Mutating an antibody against a Pseudoduganella response regulator receiver domain

The target is a response regulator receiver domain-containing protein from Pseudoduganella: MTLPLPRILVVDDNRDAADILAELLTLHGMTARAVYGGAEAIAFAALYEPHLVLLDLGMPEVDGYAVARALRSQPGNQPYIVALTAWDDVATQVRVREAGFNRHVAKPSSLPAILRIIGEHAKVAPDGARAEEPAAPPGGQPPVAG

The starting antibody Fv, numbered sequentially along each chain, is: VH: QVQLQESGPGLVKPSETLSLTCTVSGGSLNEAKIGWGWIRQPPGKGLEWIGSILGLAYTEYNPSLKSRVTISVDTSKNQFSLKMNSMTAADTAVYYCARLVHRNVRENPSAISARIDYWGQGTLVTVSS VL: QSALTQPPSVSGAPGQRVAISCTGSSANIGAGNDVHWYQQLPRTAPKLLIYGNSKRPSGVPDRFSGSQSGTSASLVITGLQPEDEADYFCQSVDSILRATVFGTGTKVTVL

Computed backbone of the complex, before any changes:
Amino acid sequence: MTLPLPRILVVDDNRDAADILAELLTLHGMTARAVYGGAEAIAFAALYEPHLVLLDLGMPEVDGYAVARALRSQPGNQPYIVALTAWDDVATQVRVREAGFNRHVAKPSSLPAILRIIGEHAKVAPDGARAEEPAAPPGGQPPVAG
Amino acid sequence: QVQLQESGPGLVKPSETLSLTCTVSGGSLNEAKIGWGWIRQPPGKGLEWIGSILGLAYTEYNPSLKSRVTISVDTSKNQFSLKMNSMTAADTAVYYCARLVHRNVRENPSAISARIDYWGQGTLVTVSS
Amino acid sequence: QSALTQPPSVSGAPGQRVAISCTGSSANIGAGNDVHWYQQLPRTAPKLLIYGNSKRPSGVPDRFSGSQSGTSASLVITGLQPEDEADYFCQSVDSILRATVFGTGTKVTVL
């Protein structure tokens, strides 16, 4: 019994940690990509359309809360978003929920726990109709319409 | 109508850093799924992609050049730039800036399209003492 | 070694058909990534000729066509004309390298 592979996005400014986690998920049969900052994540997610995002909270400049809010404001595909946090206190849980995360996992993250969350929540839903590739401009600059 | 124009020095000494700028007119740098990139062509040879930046934030670089390349944007001037360190004679080439259009492929969302729909005129960079 | 390989040259007389192959791998064309084609006239910048495997930009004659199958793609020029004499490059994305890759280039000569 084979389901379509979910697309996982790993977001962590620690490049080695992000790469290792993405590689481990790939070895377990997933499609996984790593990006290393909040702005990078927002830009790439629009192209990649992840089903689930593993998102570090404490990134410089654009933090995980800002990424979650930005992803929630995008039309169309809404991923399952998991916060990766060093903190497990009540204040963090409230902030995480209010920013639009679905869940959080304490760091250092357990691979079995992450795999369980992915198996439960990273369902391959039918993507909405994708726009056709935009028409390319003519093979020379077209005349300017008045 | 989008137009791209490279500017920068035509001559660079060995071991020094190349700095090129591409000025974009007739369009904005800040569009989703639009990338801005650099391609080079040594005289008489083929095309080599150097790198690109998507959505003003997501960069990709040719793995063979990654250790010495940086692409950046300046939205206030509607420009993006290439810096390439440690230049050698093998880096002598025509350098093009380009606009890339990205999308997922409909049947396989992990597959992508990255076409170049606008090219600059190109600028020759010679690496010589 | 290039990720996409093309014949170095092809030739034909005016009115004939020529075909240019672009041979890739499971990491690029075989991963389902689109193939695009560029025409580079002598001493000019390349220009987009075919995109999304087979689509033509407005203004490109229908004697240019593209196709993709398996790990390879093909550009066909029918009714070959003197102005078609140029270099032609295929291009795709390599999913393992995470890089845009160009073919090795093909010079088309009109006899």
């Amino acid at each position: 019994m084979t389901l379509p592979l979910p697309r996982i996005l790993v977001v962590d400014d620690n490049r080695d940690a992000a790469d290792i986690l993405a590689e481990l998920l790939t070895l377990h049969g997933m499609t996984a990509r790593a990006v290393y900052g909040g702005a990078e994540a927002i830009a790439f997610a629009a192209l990649y359309e992840p089903h689930l995002v593993l998102l570090d909270l404490g990134m410089p400049e654009v933090d995980g809360y800002a990424v979650a809010r930005a992803l929630r404001s995008q039309p169309g595909n809404q991923p399952y978003i998991v916060a990766l946090t060093a903190w497990d206190d009540v204040a963090t849980q409230v902030r995480v929920r209010e920013a639009g995360f679905n869940r959080h996992v304490a760091k250092p993250s357990s691979l079995p726990a992450i795999l369980r969350i992915i198996g439960e929540h990273a369902k391959v839903a039918p993507d909405g109709a994708r726009a056709e590739e935009p028409a390319a401009p003519p093979g020379g600059q077209p005349p300017v319409a008045g | 109508q989008v137009q791209l124009q490279e500017s920068g020095p035509g001559l660079v000494k060995p071991s020094e850093t190349l700095s090129l700028t591409c000025t974009v007119s007739g369009g904005s740098l800040n569009e989703a799924k639009i990338g801005w990139g650099w391609i080079r062509q040594p005289p008489g040879k083929g095309l080599e992609w150097i790198g690109s930046i998507l959505g003003l934030a997501y960069t990709e670089y040719n793995p063979s050049l990654k250790s010495r390349v940086t692409i950046s944007v300046d939205t206030s001037k509607n420009q993006f730039s290439l810096k390439m360190n440690s230049m050698t004679a093998a880096d002598t080439a025509v350098y093009y800036c380009a606009r890339l259009v990205h999308r997922n492929v409909r049947e396989n969302p992990s597959a992508i399209s990255a076409r170049i729909d606008y090219w600059g005129q190109g600028t020759l960079v010679t690496v010589s003492s | 070694q290039s990720a996409l390989t093309q014949p170095p040259s092809v030739s034909g007389a005016p009115g004939q058909r020529v075909a240019i192959s672009c041979t890739g791998s499971s990491a690029n064309i075989g991963a389902g990534n689109d193939v695009h084609w560029y025409q580079q006239l002598p001493r000019t910048a390349p220009k987009l000729l075919i995109y999304g495997n087979s689509k033509r930009p407005s203004g490109v004659p229908d004697r240019f066509s593209g196709s993709q199958s398996g790990t390879s793609a093909s550009l066909v020029i029918t009714g070959l004309q003197p102005e078609d004499e140029a270099d032609y490059f295929c291009q795709s994305v390599d999913s393992i390298l995470r890089a845009t890759v160009f073919g090795t280039g093909t010079k088309v000569t009109v006899l």

All structures here are modeled, so every effect on binding is a prediction, not a measurement.

Round 1. What happens when the starting design, our first template, takes heavy A57L and S110D? Result: The pair is strongly disfavored by the calculation. In the template, heavy Ala57 in CDR-H2 rests against target Ala39, and heavy Ser110 in CDR-H3 against target Thr31. The variant has no reliable binding pose. Leucine may crowd a spot suited to a methyl group, but this round cannot separate the mutations.

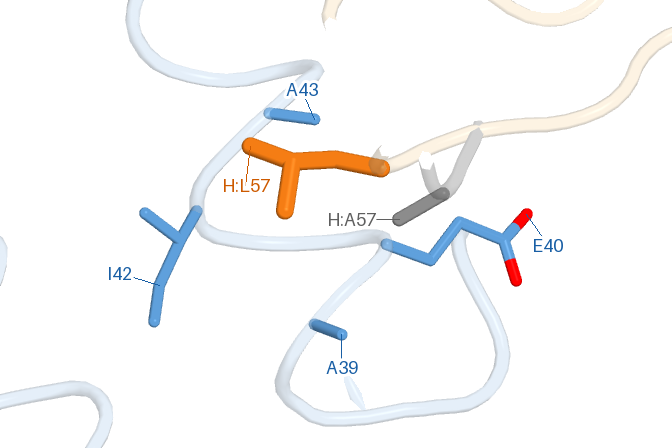
Heavy A57L laid onto the template's pose, with the old side chain gray, the new one orange, and target Ala39, Glu40, Ile42 and Ala43 blue. The close-ups each come from a single predicted structure, whose polar contacts are dashed; the text counts only contacts that most of the models share.

Round 2. How do two glutamates fare, heavy K33E and Y118E? Result: The calculation strongly disfavors them. Heavy Lys33 in CDR-H1 lies against target Ala46 and Leu47, and heavy Tyr118 in CDR-H3 against target Pro137. Both mutations bring negative charge to nonpolar contacts, which may explain why no dependable complex emerges.

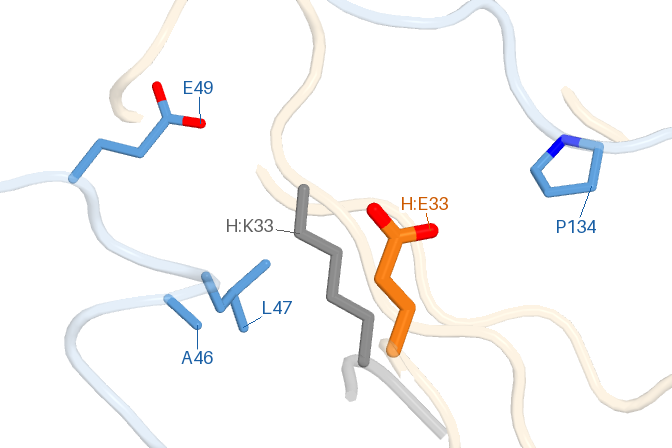
Heavy K33E laid onto the template's pose, with target Ala46, Leu47, Glu49 and Pro134.

Round 3. What if heavy S110D is paired with heavy L54Y? Result: This combination is favored and becomes the template. Heavy Tyr54 in CDR-H2 keeps leucine's contact with target Leu47, while heavy Asp110 trades the Thr31 contact for a hydrogen bond from its own backbone to target Arg33. Heavy His102 gains a hydrogen bond to the target's Leu47 backbone, and heavy Asn104 gains one to target Glu49. These seem to outweigh the lost salt bridge between heavy Glu60 and target Arg33. Neither mutation earns sole credit, but tolerance of Asp110 here casts suspicion on A57L in round 1.

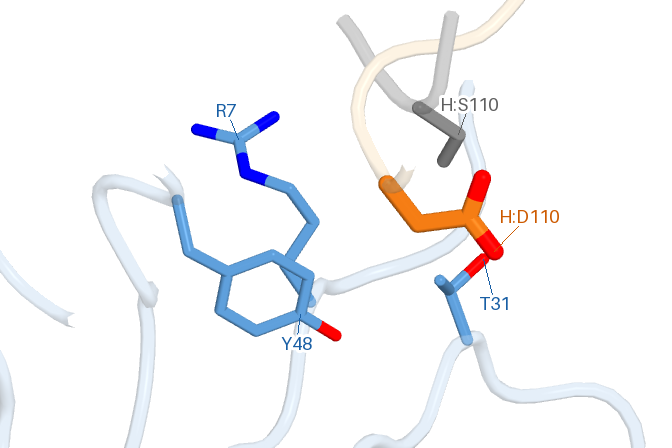
Heavy S110D with target Arg7, Thr31 and Tyr48.

Round 4. Does light S58V, in CDR-L2, make a difference? Result: The calculation is indifferent, and the template stays. Serine and valine make the same backbone-to-backbone hydrogen bond with target Gly139, a link that needs no particular side chain. Light Tyr51 adds contact with target Ala135, to no evident benefit.

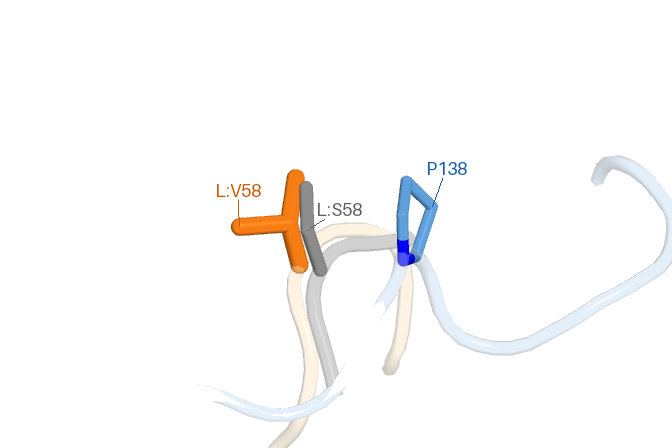
Light S58V with target Pro138.

Round 5. What follows from heavy E107L and I112V, both in CDR-H3? Result: They are disfavored by the calculation. Heavy Glu107 only grazes target Arg130, and its replacement lies against target Asp127, a charged partner for a nonpolar side chain. Heavy Ile112 nestles against target Phe44 and Leu47, whereas the shorter valine keeps no lasting contact. Lost hydrophobic packing is a plausible cost, though either mutation could contribute.

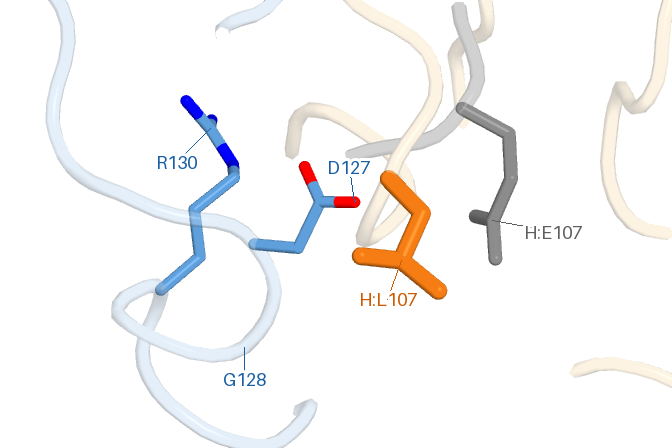
Heavy E107L with target Asp127, Gly128 and Arg130.

Round 6. What about heavy A32W together with Y58L? Result: The calculation comes down strongly against this pair, finding no trustworthy pose. In the template, heavy Tyr58 in CDR-H2 hydrogen-bonds to target Arg33 and covers Glu40, Ala43 and Phe44. Leucine offers neither its hydroxyl nor its flat ring. Heavy Ala32 in CDR-H1 just brushes target Ala46 and Leu47, and tryptophan may be too large there.

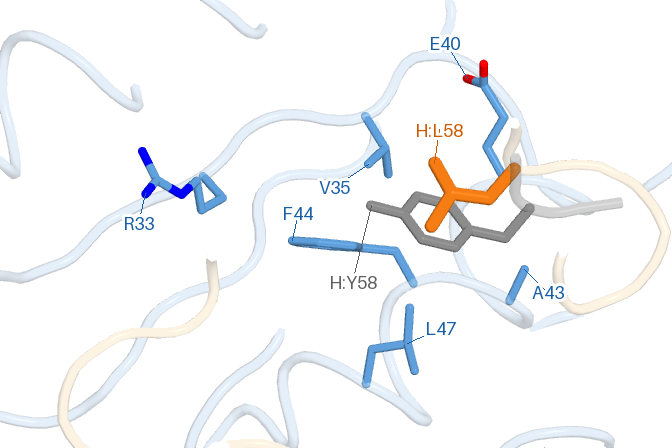
Heavy Y58L with target Arg33, Val35, Glu40, Ala43, Phe44 and Leu47.

Round 7. And if heavy Y58L comes with heavy I112L? Result: This variant is also strongly disfavored, and its pose is uncertain. Heavy Tyr58 and Ile112 both touch target Phe44, so the mutations reshape two sides of one hydrophobic patch. Y58L is the common suspect, although leucine's different branching at heavy 112 may matter too.

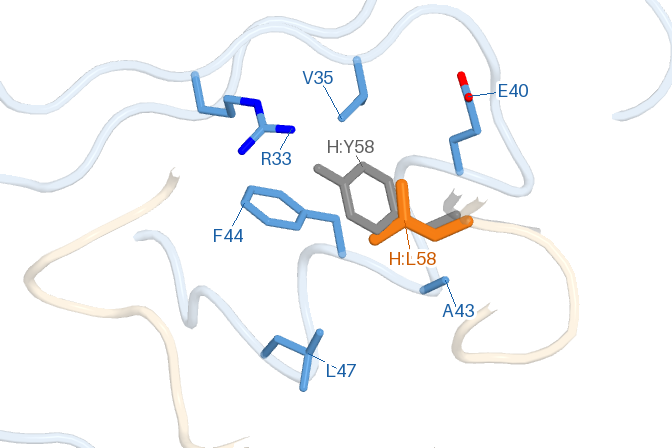
Heavy Y58L in this pairing, with target Arg33, Val35, Glu40, Ala43, Phe44 and Leu47.

Round 8. How does the template respond to heavy Y58S and R115I? Result: The calculation strongly disfavors the change and settles on no credible pose. Serine keeps a hydroxyl but lacks tyrosine's reach and surface. Heavy Arg115 in CDR-H3 holds the target's C-terminal tail through a salt bridge with Glu133, a hydrogen bond to the Pro134 backbone and contact with Ala136. Isoleucine's side chain can form neither polar link, so two separate anchors are probably weakened at once.

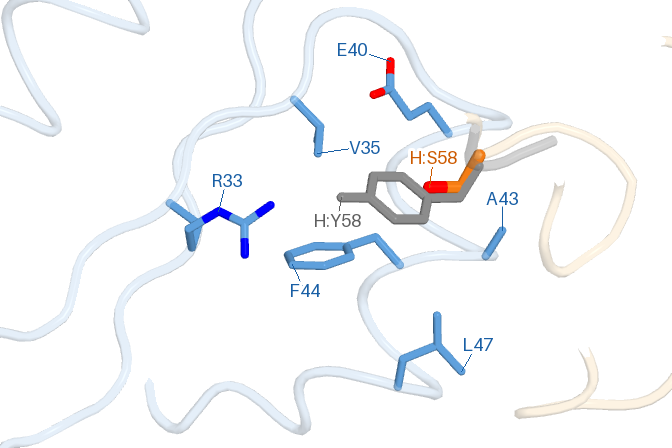
Heavy Y58S laid onto the template's pose, with target Arg33, Val35, Glu40, Ala43, Phe44 and Leu47.

Round 9. What do light G52D and R98W bring? Result: They are neither favored nor disfavored, so the template stands. Light Arg98 in CDR-L3 sits against target Arg33, positive beside positive. Tryptophan removes that repulsion, keeps the contact and reaches target Phe44. In CDR-L2, light Gly52 skims target Glu133, while aspartate finds no stable partner. Light Asp34 is no longer near the like-charged Glu133, but light Tyr51 also loses contact with it, as light Pro57 does with target Ala136. Gains and losses may cancel.

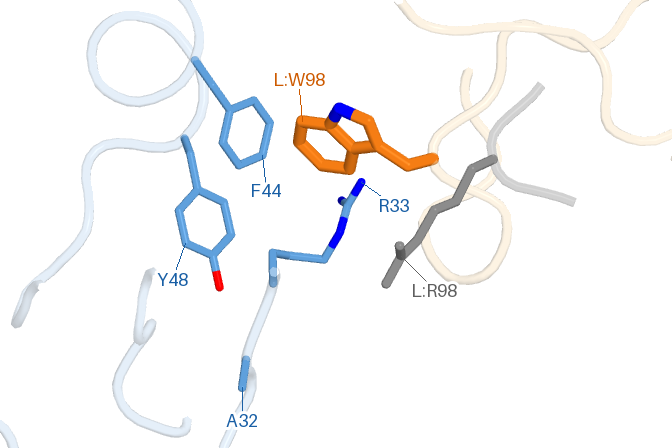
Light R98W with target Ala32, Arg33, Phe44 and Tyr48.

Round 10. What does heavy L56G do in CDR-H2? Result: It is strongly favored by the calculation and gives us a new template. Neither leucine nor glycine keeps contact with the target, so local contacts do not explain this. Elsewhere, heavy Lys33 gains a hydrogen bond to the target's Ala46 backbone, heavy Glu107 gains one to target His51, and heavy Asn108 meets target Pro4. Glycine's small size and backbone freedom may let the loops settle more closely.

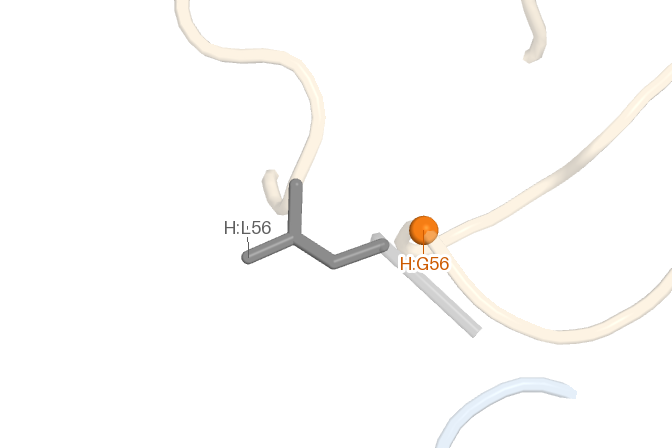
Heavy L56G, with no target residue near enough to draw.

Round 11. What comes of heavy Y58F? Result: The calculation disfavors it. Phenylalanine still covers target Glu40, Ala43, Phe44 and Leu47, but cannot hydrogen-bond to Arg33. Hydrogen bonds from heavy Lys33, Asn104 and Glu107 to the target disappear too. Because only the hydroxyl is removed, we can infer that it helps position the wider interface. With rounds 6 to 8, this suggests that both ring and hydroxyl matter.

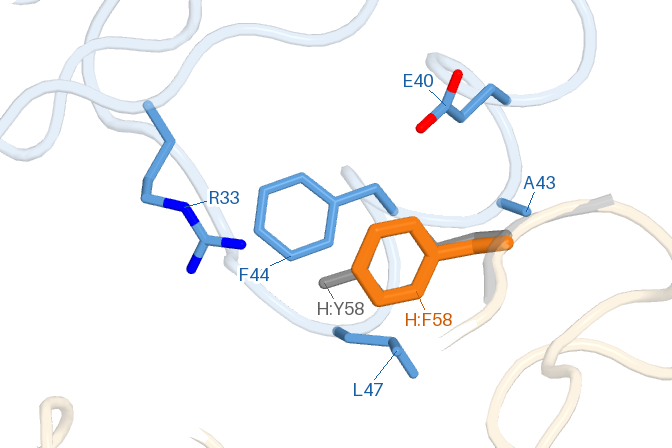
Heavy Y58F with target Arg33, Glu40, Ala43, Phe44 and Leu47.

Round 12. Where does heavy N104D, in CDR-H3, leave us? Result: With a variant the calculation disfavors. Heavy Asn104 hydrogen-bonds to the target's Leu47 backbone and to Glu49. Aspartate is similar in size, but it lacks the amide donor and probably repels Glu49, which it now scarcely reaches. The pose moves: heavy Pro109 meets target Arg7 and Thr31, and the heavy Asp110 backbone bonds to target Arg33, but the three contacts gained in round 10 are lost.

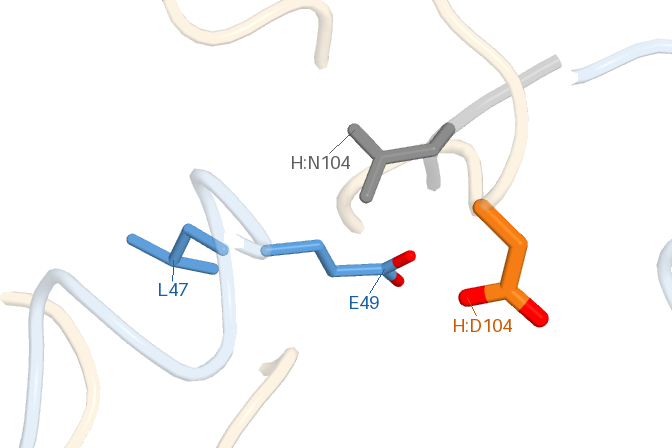
Heavy N104D with target Leu47 and Glu49.

Round 13. What is the effect of heavy A57P with D110E? Result: Together they are strongly disfavored, and no convincing pose is found. Heavy Ala57 touches target Ala39, and in this template heavy Asp110 forms a salt bridge with target Arg7. Proline constrains the backbone beside heavy Gly56 and Tyr58, while glutamate keeps the charge but carries it farther out. Either could upset the fit.

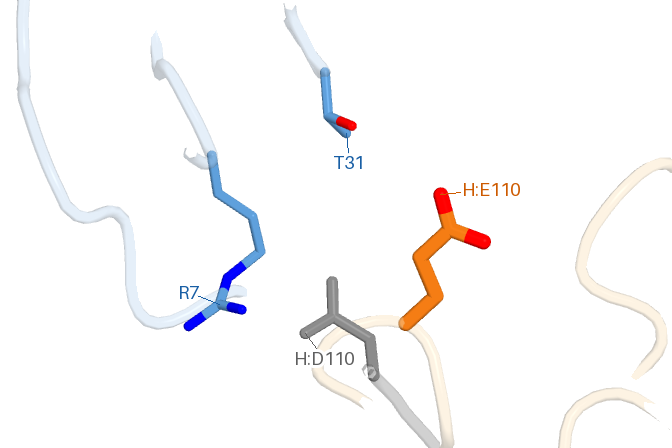
Heavy D110E laid onto the template's pose, with target Arg7 and Thr31.

Round 14. How do heavy N108G and Y118L perform? Result: The calculation strongly disfavors the pair. Heavy Asn108 in CDR-H3 touches target Pro4 and Asp127, and glycine holds neither. At heavy 118, leucine meets target Gly140 where tyrosine meets Pro137. The antibody shifts, with heavy Lys33 losing its hold on target Ala46 and Leu47, and heavy Asp110 its packing against target Arg7. Both original side chains may help steady the pose, but their shares are unresolved.

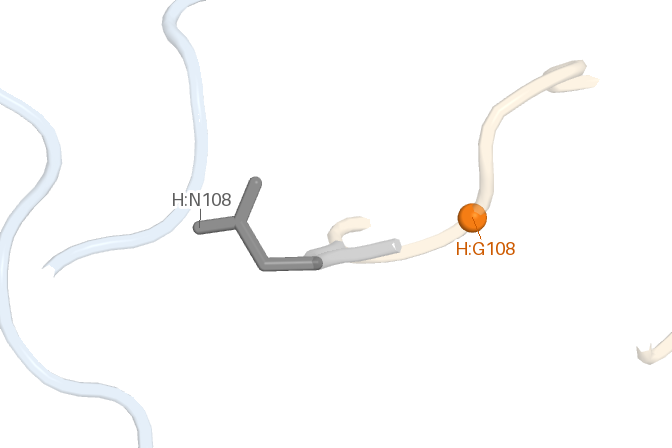
Heavy N108G with the old binder laid onto the new pose and no target residue near enough to draw.

The best design is the round 10 template, carrying heavy L54Y, L56G and S110D. It is strongly favored over the start, and its interface is predicted with confidence: VH: QVQLQESGPGLVKPSETLSLTCTVSGGSLNEAKIGWGWIRQPPGKGLEWIGSIYGGAYTEYNPSLKSRVTISVDTSKNQFSLKMNSMTAADTAVYYCARLVHRNVRENPDAISARIDYWGQGTLVTVSS VL: QSALTQPPSVSGAPGQRVAISCTGSSANIGAGNDVHWYQQLPRTAPKLLIYGNSKRPSGVPDRFSGSQSGTSASLVITGLQPEDEADYFCQSVDSILRATVFGTGTKVTVL

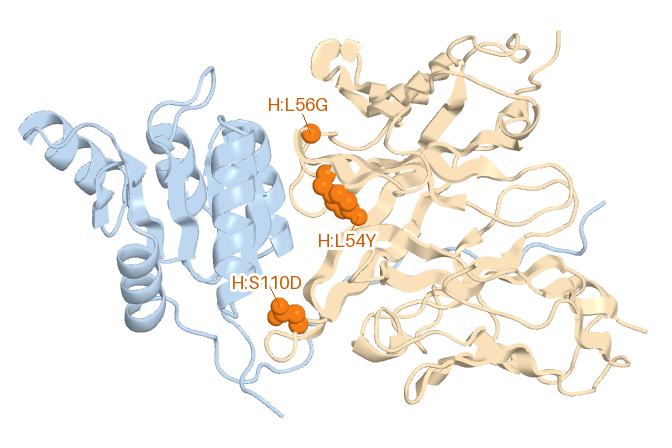
The final complex, with the target pale blue, the binder pale orange and side chains that differ from the start as orange spheres.

What, then, does this target want? The predictions favor covering its helical patch around Ala43, Phe44 and Leu47 with heavy Tyr58 and Tyr54, with the Tyr58 hydroxyl reaching target Arg33. Nearby, they favor small side chains at heavy 56 and 57, and hydrogen-bond donors at heavy Lys33, His102 and Asn104 for the target's Ala46 and Leu47 backbone and Glu49.

Complementary charges flank this patch in the model: heavy Asp110 pairs with target Arg7, Lys33 with target Glu49, and Arg103 and Arg115 with target Glu133. Heavy Tyr118 and light Tyr51 lie along the target's tail, while light 58 accepts serine or valine.

The clearest things to avoid, by these predictions, are losing the hydroxyl at heavy 58 and placing an acid at heavy 104. Leucine or proline at heavy 57, and replacing heavy Lys33, Asn108, Ile112, Arg115 or Tyr118, also look risky, though that evidence comes only from paired mutations.